User: The target is a DUF2922 domain-containing protein from Clostridium: MEYTLAMTFLTDAGLKTTLSISGVKSALTKDEVNALMDTVISKNIFETNSGDLVKKSGAQLTQRQVTKFDVA

The starting nanobody, numbered sequentially, is: QVQLVESGGGLVQAGGSLRLSCAASGFTSSLTITHWYRQAPGKEREWVAAIDNGGSTTHYADSVKGRFTISRDNAKNTVYLQMNSLKPEDTAVYYCNVNIISLRGEPSRYWGQGTQVTVSA

Folding the sequences together gives this model.
Amino acid sequence: MEYTLAMTFLTDAGLKTTLSISGVKSALTKDEVNALMDTVISKNIFETNSGDLVKKSGAQLTQRQVTKFDVA
Amino acid sequence: QVQLVESGGGLVQAGGSLRLSCAASGFTSSLTITHWYRQAPGKEREWVAAIDNGGSTTHYADSVKGRFTISRDNAKNTVYLQMNSLKPEDTAVYYCNVNIISLRGEPSRYWGQGTQVTVSA
């Protein structure tokens, strides 16, 4: 089972960009996601060609499950 | 302890290509964001490219867009910068910068020692 957190931000130029983080825990809370996104903004840890990340725009957690069938 | 090893620099004629590598080791977190920066003689260090942890979101400085491609192989913990159509203006020391993000702690920021890229006319 694999979980991916996608965090969407607005840049200074008003454009949206998304950071994806794989391998996150399944029990992420809203408070944890908010804190992480606040850190991304306050520490300016992702450079873009449209300016700094300045606002949170959204987040989603996606679970991927793979079931393989032996078809013979 | 985190270690970053840049490689792949060298001397190349204008119009040529090089691929830089930034191999990372020594961290227990899977949450990394990687940048390439460069610094030419007598100039300030400038940002070149960025890649998110998943590898799907990339950004480039306007001066390199369309010529450089950042990518990553998370199984090898390595980020690449493919540099095509090189110009003398691309001559610089290239640095890899890794940001390790924690849900509860301050992010940790690490720099490699740099790799020289020289583009001759």

The structures are models, and any gain, loss or retention of binding is computed rather than measured.

The first mutant is I33W/D52T/S56Q. The binder's Ile33 in CDR1 rests against the target's Leu19, Ile45 and Phe46. In CDR2, Asp52 touches Leu19 and Phe46 and hydrogen-bonds to Ser20's backbone, while Ser56 grazes Ser20. What happens?

Advisor: It is predicted to bind far worse, with no reliable placement on the target. Tryptophan may overfill the space at 33, but the three replacements cannot be separated.

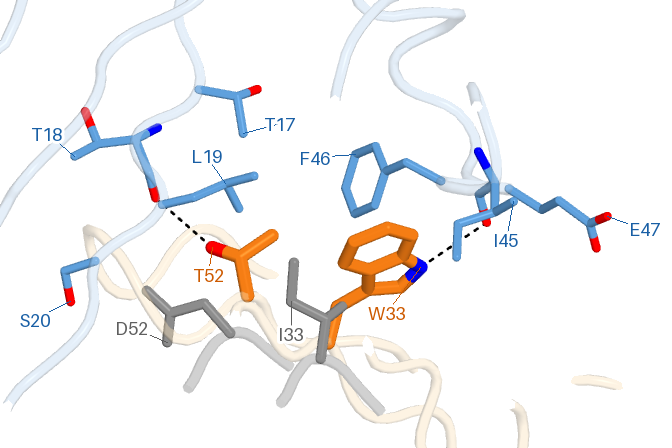
D52T and I33W near target Leu19, Ser20, Ile45 and Phe46, with old side chains gray, new ones orange and target residues blue throughout the close-ups. Dashes in these pictures mark polar contacts in a single prediction; the text goes by what most predictions agree on, which may be fewer bonds.

User: What about I33Y/N53Q/R109I? Besides changing Ile33, it replaces Asn53, which touches target Ile21, and CDR3's Arg109, which hydrogen-bonds to target Lys43's backbone.

Advisor: This comes out far behind the starting design in the prediction, and its position is uncertain. Tyrosine could crowd the site, and isoleucine cannot supply arginine's hydrogen bond.

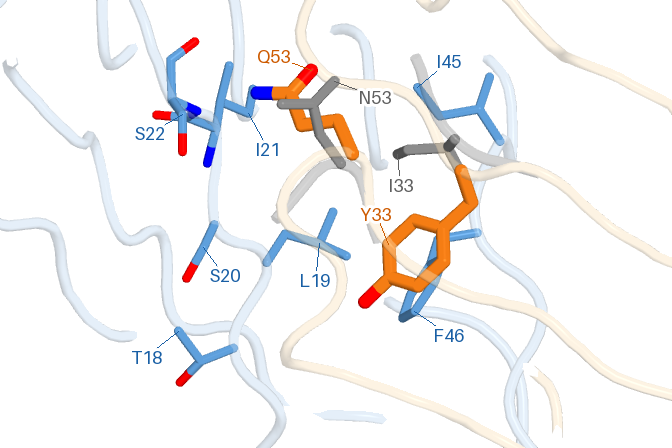
I33Y and N53Q overlaid on the earlier pose, near target Leu19, Ile21 and Phe46.

User: And L31I/L103K? CDR1's Leu31 meets target Ile21, and CDR3's Leu103 meets target Leu28 and Leu36.

Advisor: It is expected to be a much weaker binder, without a dependable model of the complex. Lysine brings charge to a hydrophobic patch, though isoleucine's different branching could also matter.

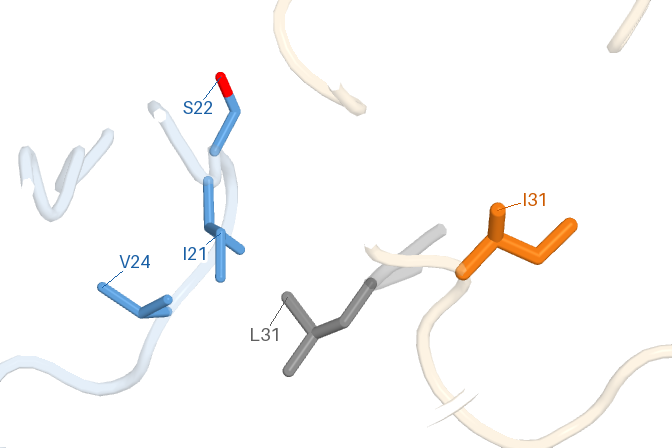
L31I superimposed on the earlier pose, beside target Ile21, Ser22 and Val24.

User: I33T/N53T puts threonine at the binder positions facing target Leu19, Ile45 and Phe46, and Ile21. How does it fare?

Advisor: The pair is expected to reduce affinity sharply, and no clear binding mode emerges. Threonine may be too small and polar for the hydrophobic surroundings of 33.

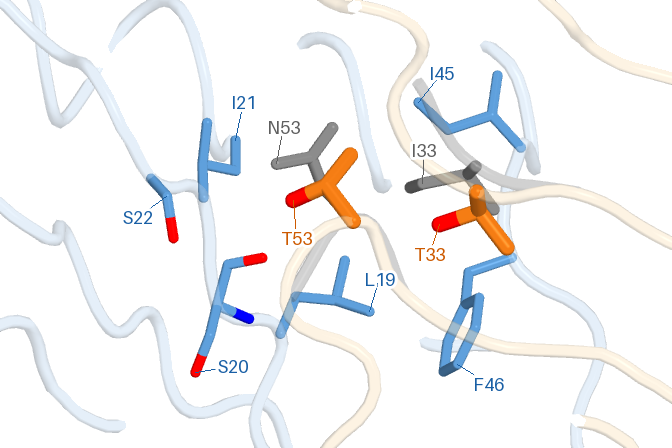
I33T and N53T overlaid on the earlier pose, near target Leu19, Ile21, Ile45 and Phe46.

User: Next is I33P/I101L/R109Y. Along with Ile33 and Arg109, it changes CDR3's Ile101, which lies against target Leu36 and Ile45.

Advisor: It is predicted to bind much worse, with its placement unresolved. Proline lacks a backbone NH and could distort the strand leaving CDR1, although the other replacements may contribute.

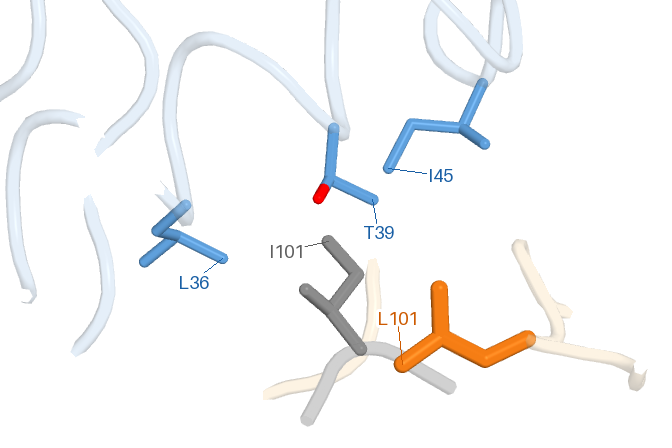
I101L superimposed on the earlier pose, beside target Leu36, Thr39 and Ile45.

User: What does D52S/P107F do? Asp52 bonds to target Ser20, and CDR3's Pro107 touches target Thr39, Lys43 and Ile45.

Advisor: Predicted binding is about unchanged, so the starting design stays. Ser52 loses the hydrogen bond and only brushes Leu19 and Phe46, while Phe107 keeps Lys43 and Ile45. The binder's Leu31 gains target Met7, Leu19 and Ile45, perhaps offsetting the losses.

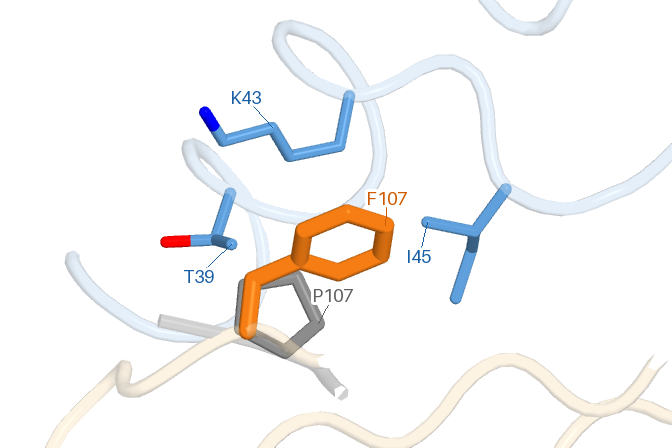
P107F beside target Thr39, Lys43 and Ile45.

User: A50H changes only CDR2's Ala50, which sits against target Phe46. What is the result?

Advisor: It falls far behind in the prediction, with no trustworthy bound arrangement. This replacement alone is responsible, probably because a polar ring does not fit where a methyl group meets Phe46.

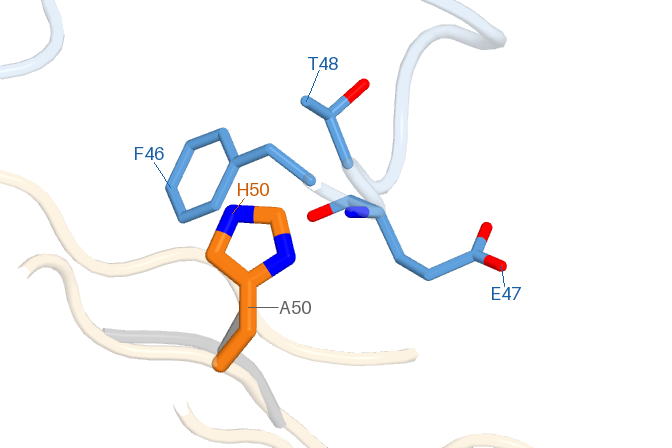
A50H overlaid on the earlier pose, near target Phe46, Glu47 and Thr48.

User: How about S30L/H59T/P107R? CDR1's Ser30 has no lasting contact. CDR2's His59 hydrogen-bonds to target Thr17 and Asn49 and touches Phe46 and Thr48, and Pro107 touches Thr39, Lys43 and Ile45.

Advisor: It is predicted to bind better and becomes the best design so far. Leu30 brushes target Ile21, and Arg107 lies along Lys43 and Ile45. Thr59 keeps Phe46 and Thr48, trading histidine's hydrogen bonds for one to Glu47's backbone.

Elsewhere, the binder's His35 gains a bond to Ile45's backbone, Leu31 reaches Met7 and Thr57 reaches Leu19, while its Tyr37 loses a bond to Glu47. The interface may settle more snugly, but no single replacement can be credited.

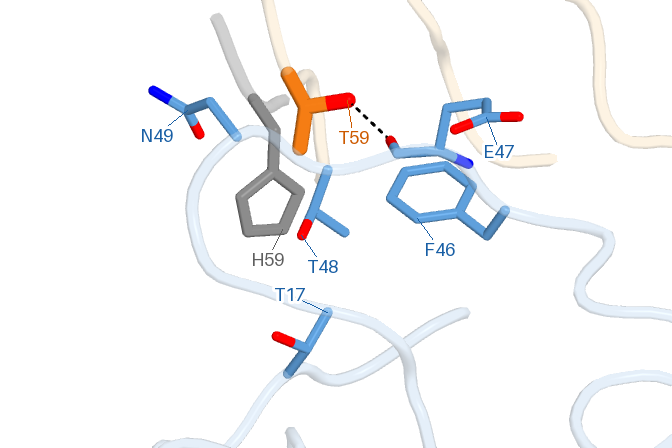
H59T near target Thr17, Phe46, Glu47, Thr48 and Asn49.

User: On that design, what does L31F do? Leu31 now touches target Met7 and Ile21.

Advisor: It is expected to enhance affinity and is carried forward. Phe31 keeps both contacts and adds Leu36 and Val40 on the target's helix. The larger ring probably fills hydrophobic space between strands and helix that leucine left open.

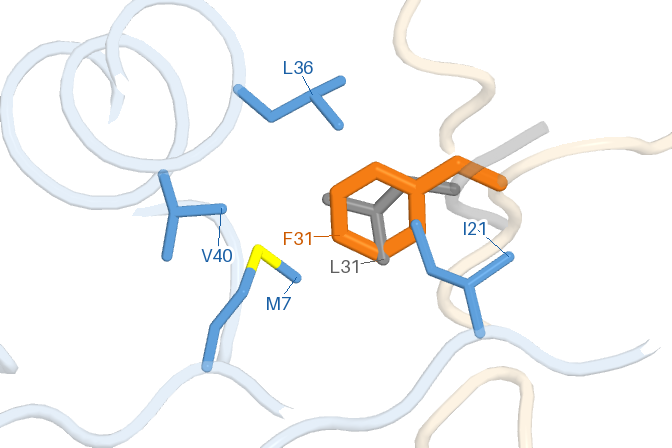
L31F among target Met7, Ile21, Leu36 and Val40.

User: And L103W? Leu103 touches target Leu28, Glu32 and Leu36.

Advisor: It comes out roughly level in the prediction and is not kept. Trp103 retains those neighbors and adds target Leu5 and Val24. The site apparently has room, but the extra contact brings no clear benefit.

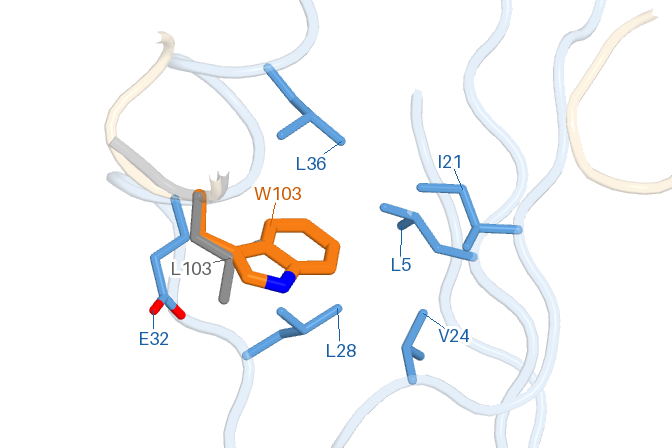
L103W near target Leu5, Val24, Leu28, Glu32 and Leu36.

User: Consider F31K/N53H/R107I. Phe31 sits among target Met7, Ile21, Leu36 and Val40, Asn53 touches Ile21, and Arg107 touches Ile45.

Advisor: This is expected to be a far weaker binder than the best design so far, and its docking is uncertain. Burying lysine's charge in place of the ring is the likeliest cost.

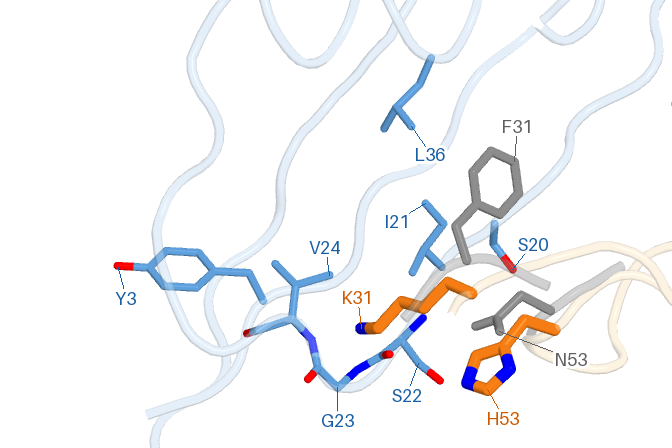
F31K and N53H overlaid on the earlier pose, near target Ile21, Val24 and Leu36.

User: What about L30S/T57V? In this model Leu30 touches target Val24, while CDR2's Thr57 hydrogen-bonds to target Thr18's backbone and touches Leu19 and Phe46.

Advisor: It is predicted to bind far worse. Ser30 makes no persistent contact. Val57 keeps Leu19 and Phe46, but has a methyl in place of threonine's hydroxyl and loses the hydrogen bond. Either loss, or both, could explain the drop.

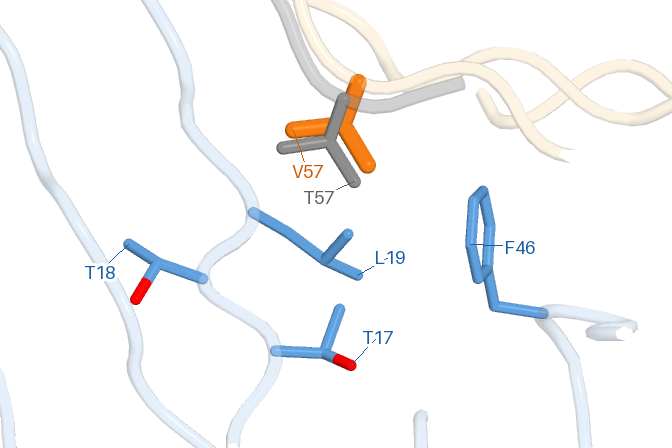
T57V beside target Thr18, Leu19 and Phe46.

User: Next comes I33L/I51T. Ile33 currently touches target Ile45 and Phe46, which CDR2's Ile51 only grazes at Phe46.

Advisor: It comes out ahead in the prediction and is now the best design so far. Leu33 reaches Leu19 as well as Ile45 and Phe46, while Thr51 remains marginal. The binder's His35 gains Phe46, and its Ser56 touches Thr18 and hydrogen-bonds to Ser20, though Thr57 loses Leu19. Leucine's shape may fit better, but Thr51 could also help by shifting CDR2.

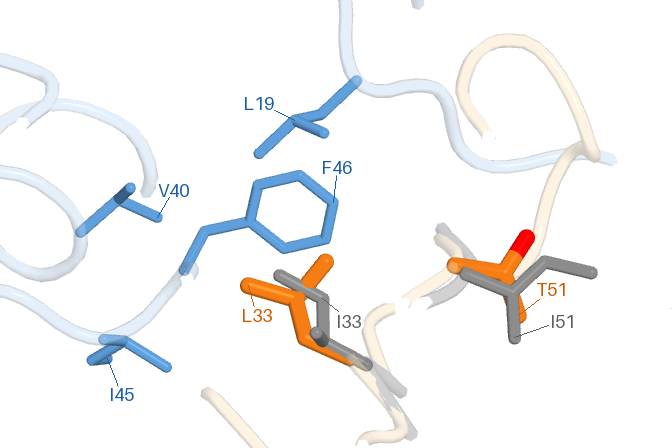
I33L and I51T near target Leu19, Val40, Ile45 and Phe46.

User: How does I101F/R107I compare? Ile101 touches target Leu36, Thr39 and Ile45, and Arg107 touches Lys43 and Ile45.

Advisor: It is expected to be a weaker binder. Phe101 exchanges Thr39 for Val40, while Ile107 keeps arginine's partners and adds Thr39. These similar contacts leave the decline unexplained.

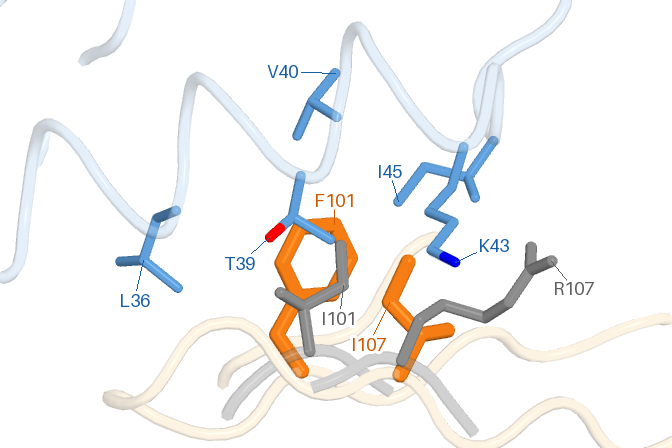
I101F and R107I near target Leu36, Thr39, Val40, Lys43 and Ile45.

User: And D52G/N53Y/R107Y? Asp52 now touches target Leu19 and hydrogen-bonds to Ser20's backbone and side chain. Asn53 skims Ser20, Ile21 and Ser22, and Arg107 lies along Lys43 and Ile45.

Advisor: It is expected to reduce affinity greatly, leaving the bound arrangement in doubt. Glycine removes the bonding side chain and may loosen CDR2. However, the Ser52 mutant lost its Ser20 bond and held level, so the tyrosines could also be involved.

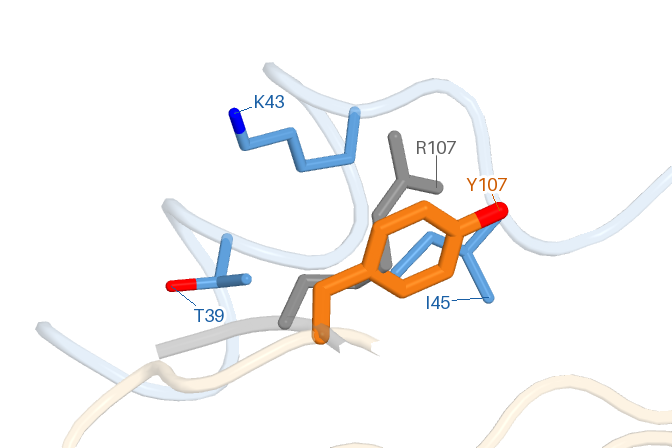
R107Y beside target Thr39, Lys43 and Ile45.

User: What of F31D/T51Y/R107E? Phe31 now contacts target Met7, Leu19, Ile21, Leu36 and Val40, Thr51 grazes Phe46, and Arg107 touches Lys43 and Ile45.

Advisor: The prediction puts it far behind, without a convincing complex. Aspartate would leave the hydrophobic pocket underfilled and bury a charge, echoing the Lys31 mutant, though neither isolates that position.

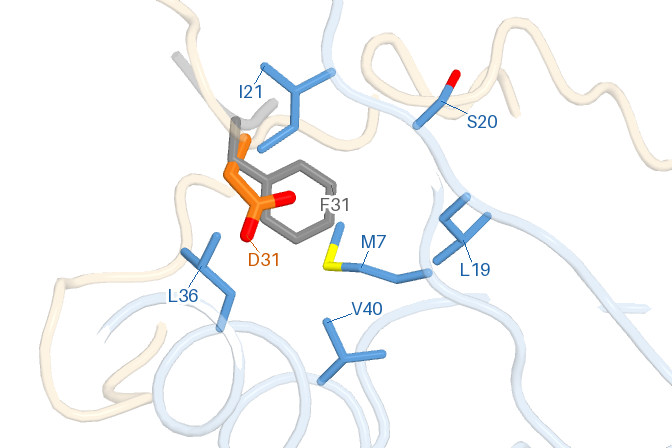
F31D superimposed on the earlier pose, among target Met7, Leu19, Ile21, Leu36 and Val40.

User: How about L33I/D52N/N53S? Leu33 meets target Leu19, Ile45 and Phe46, Asp52 bonds to Ser20, and Asn53 skims that same strand.

Advisor: It is predicted to bind much worse, and its placement is unreliable. Isoleucine at 33 was compatible with earlier models, so suspicion falls partly on CDR2, where the replacements may upset the hydrogen bonding around target Ser20.

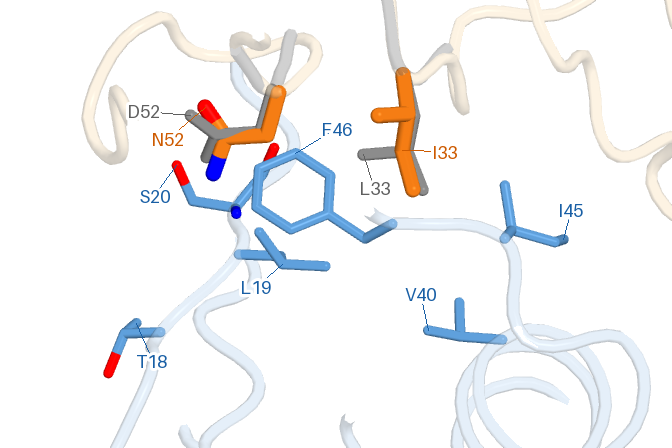
L33I and D52N overlaid on the earlier pose, near target Leu19, Ser20, Ile45 and Phe46.

User: What does S56K do? Ser56 touches target Thr18 and hydrogen-bonds to Ser20.

Advisor: It is expected to be a much weaker binder. Lys56 holds no stable contact, and the binder's Asp62 loses a hydrogen bond to target Asn49, although Thr57 regains Leu19. Lysine is probably too long to reproduce serine's close bond to the strand.

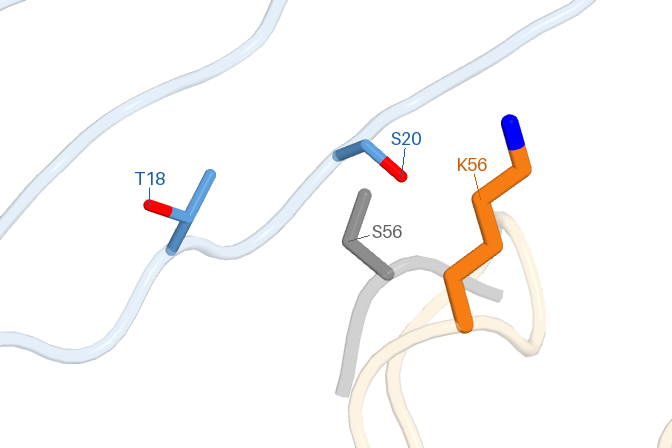
S56K beside target Thr18 and Ser20.

User: Which design is best overall?

Advisor: The one carrying S30L/L31F/I33L/I51T/H59T/P107R is predicted to bind far better than the start, with a confidently modelled interface. Its sequence is: QVQLVESGGGLVQAGGSLRLSCAASGFTSLFTLTHWYRQAPGKEREWVAATDNGGSTTTYADSVKGRFTISRDNAKNTVYLQMNSLKPEDTAVYYCNVNIISLRGERSRYWGQGTQVTVSA

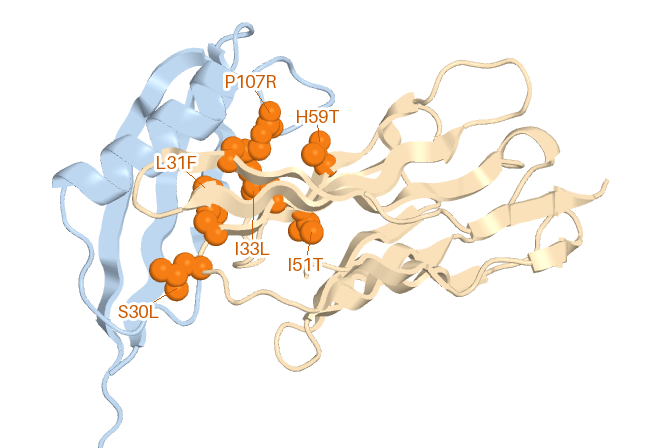
The whole final complex, with the target pale blue, the binder pale orange and side chains that differ from the start as orange spheres.

User: What does this target want from a binder?

Advisor: The predictions favor hydrophobic side chains across its strands and helix. The clearest case is the binder's Phe31, filling the space among target Met7, Leu19, Ile21, Leu36 and Val40. Around it, they favor Leu33 against Leu19, Ile45 and Phe46, Leu30 against Val24, and Ile101 and Leu103 against Leu36. Position 103 also accepts tryptophan, and 107 can meet Lys43 and Ile45 with varied side chains.

Along the target's Thr18 to Ser20 strand, they favor short hydrogen-bonding residues, namely Asp52, Ser56 and Thr57, plus Gly54's backbone. Against the target's Ile45 to Asn49 loop, the binder's His35, Asp62 and Tyr60 backbone supply hydrogen bonds, while Trp47, Thr59 and a small Ala50 provide close contact.

The firmest things to avoid are histidine at 50 and lysine at 56, each predicted to be very costly alone. Less certainly, because other replacements accompanied them, the predictions disfavor charge at 31 or 103, aromatic, polar or proline residues at 33, and losing the hydroxyl at 57.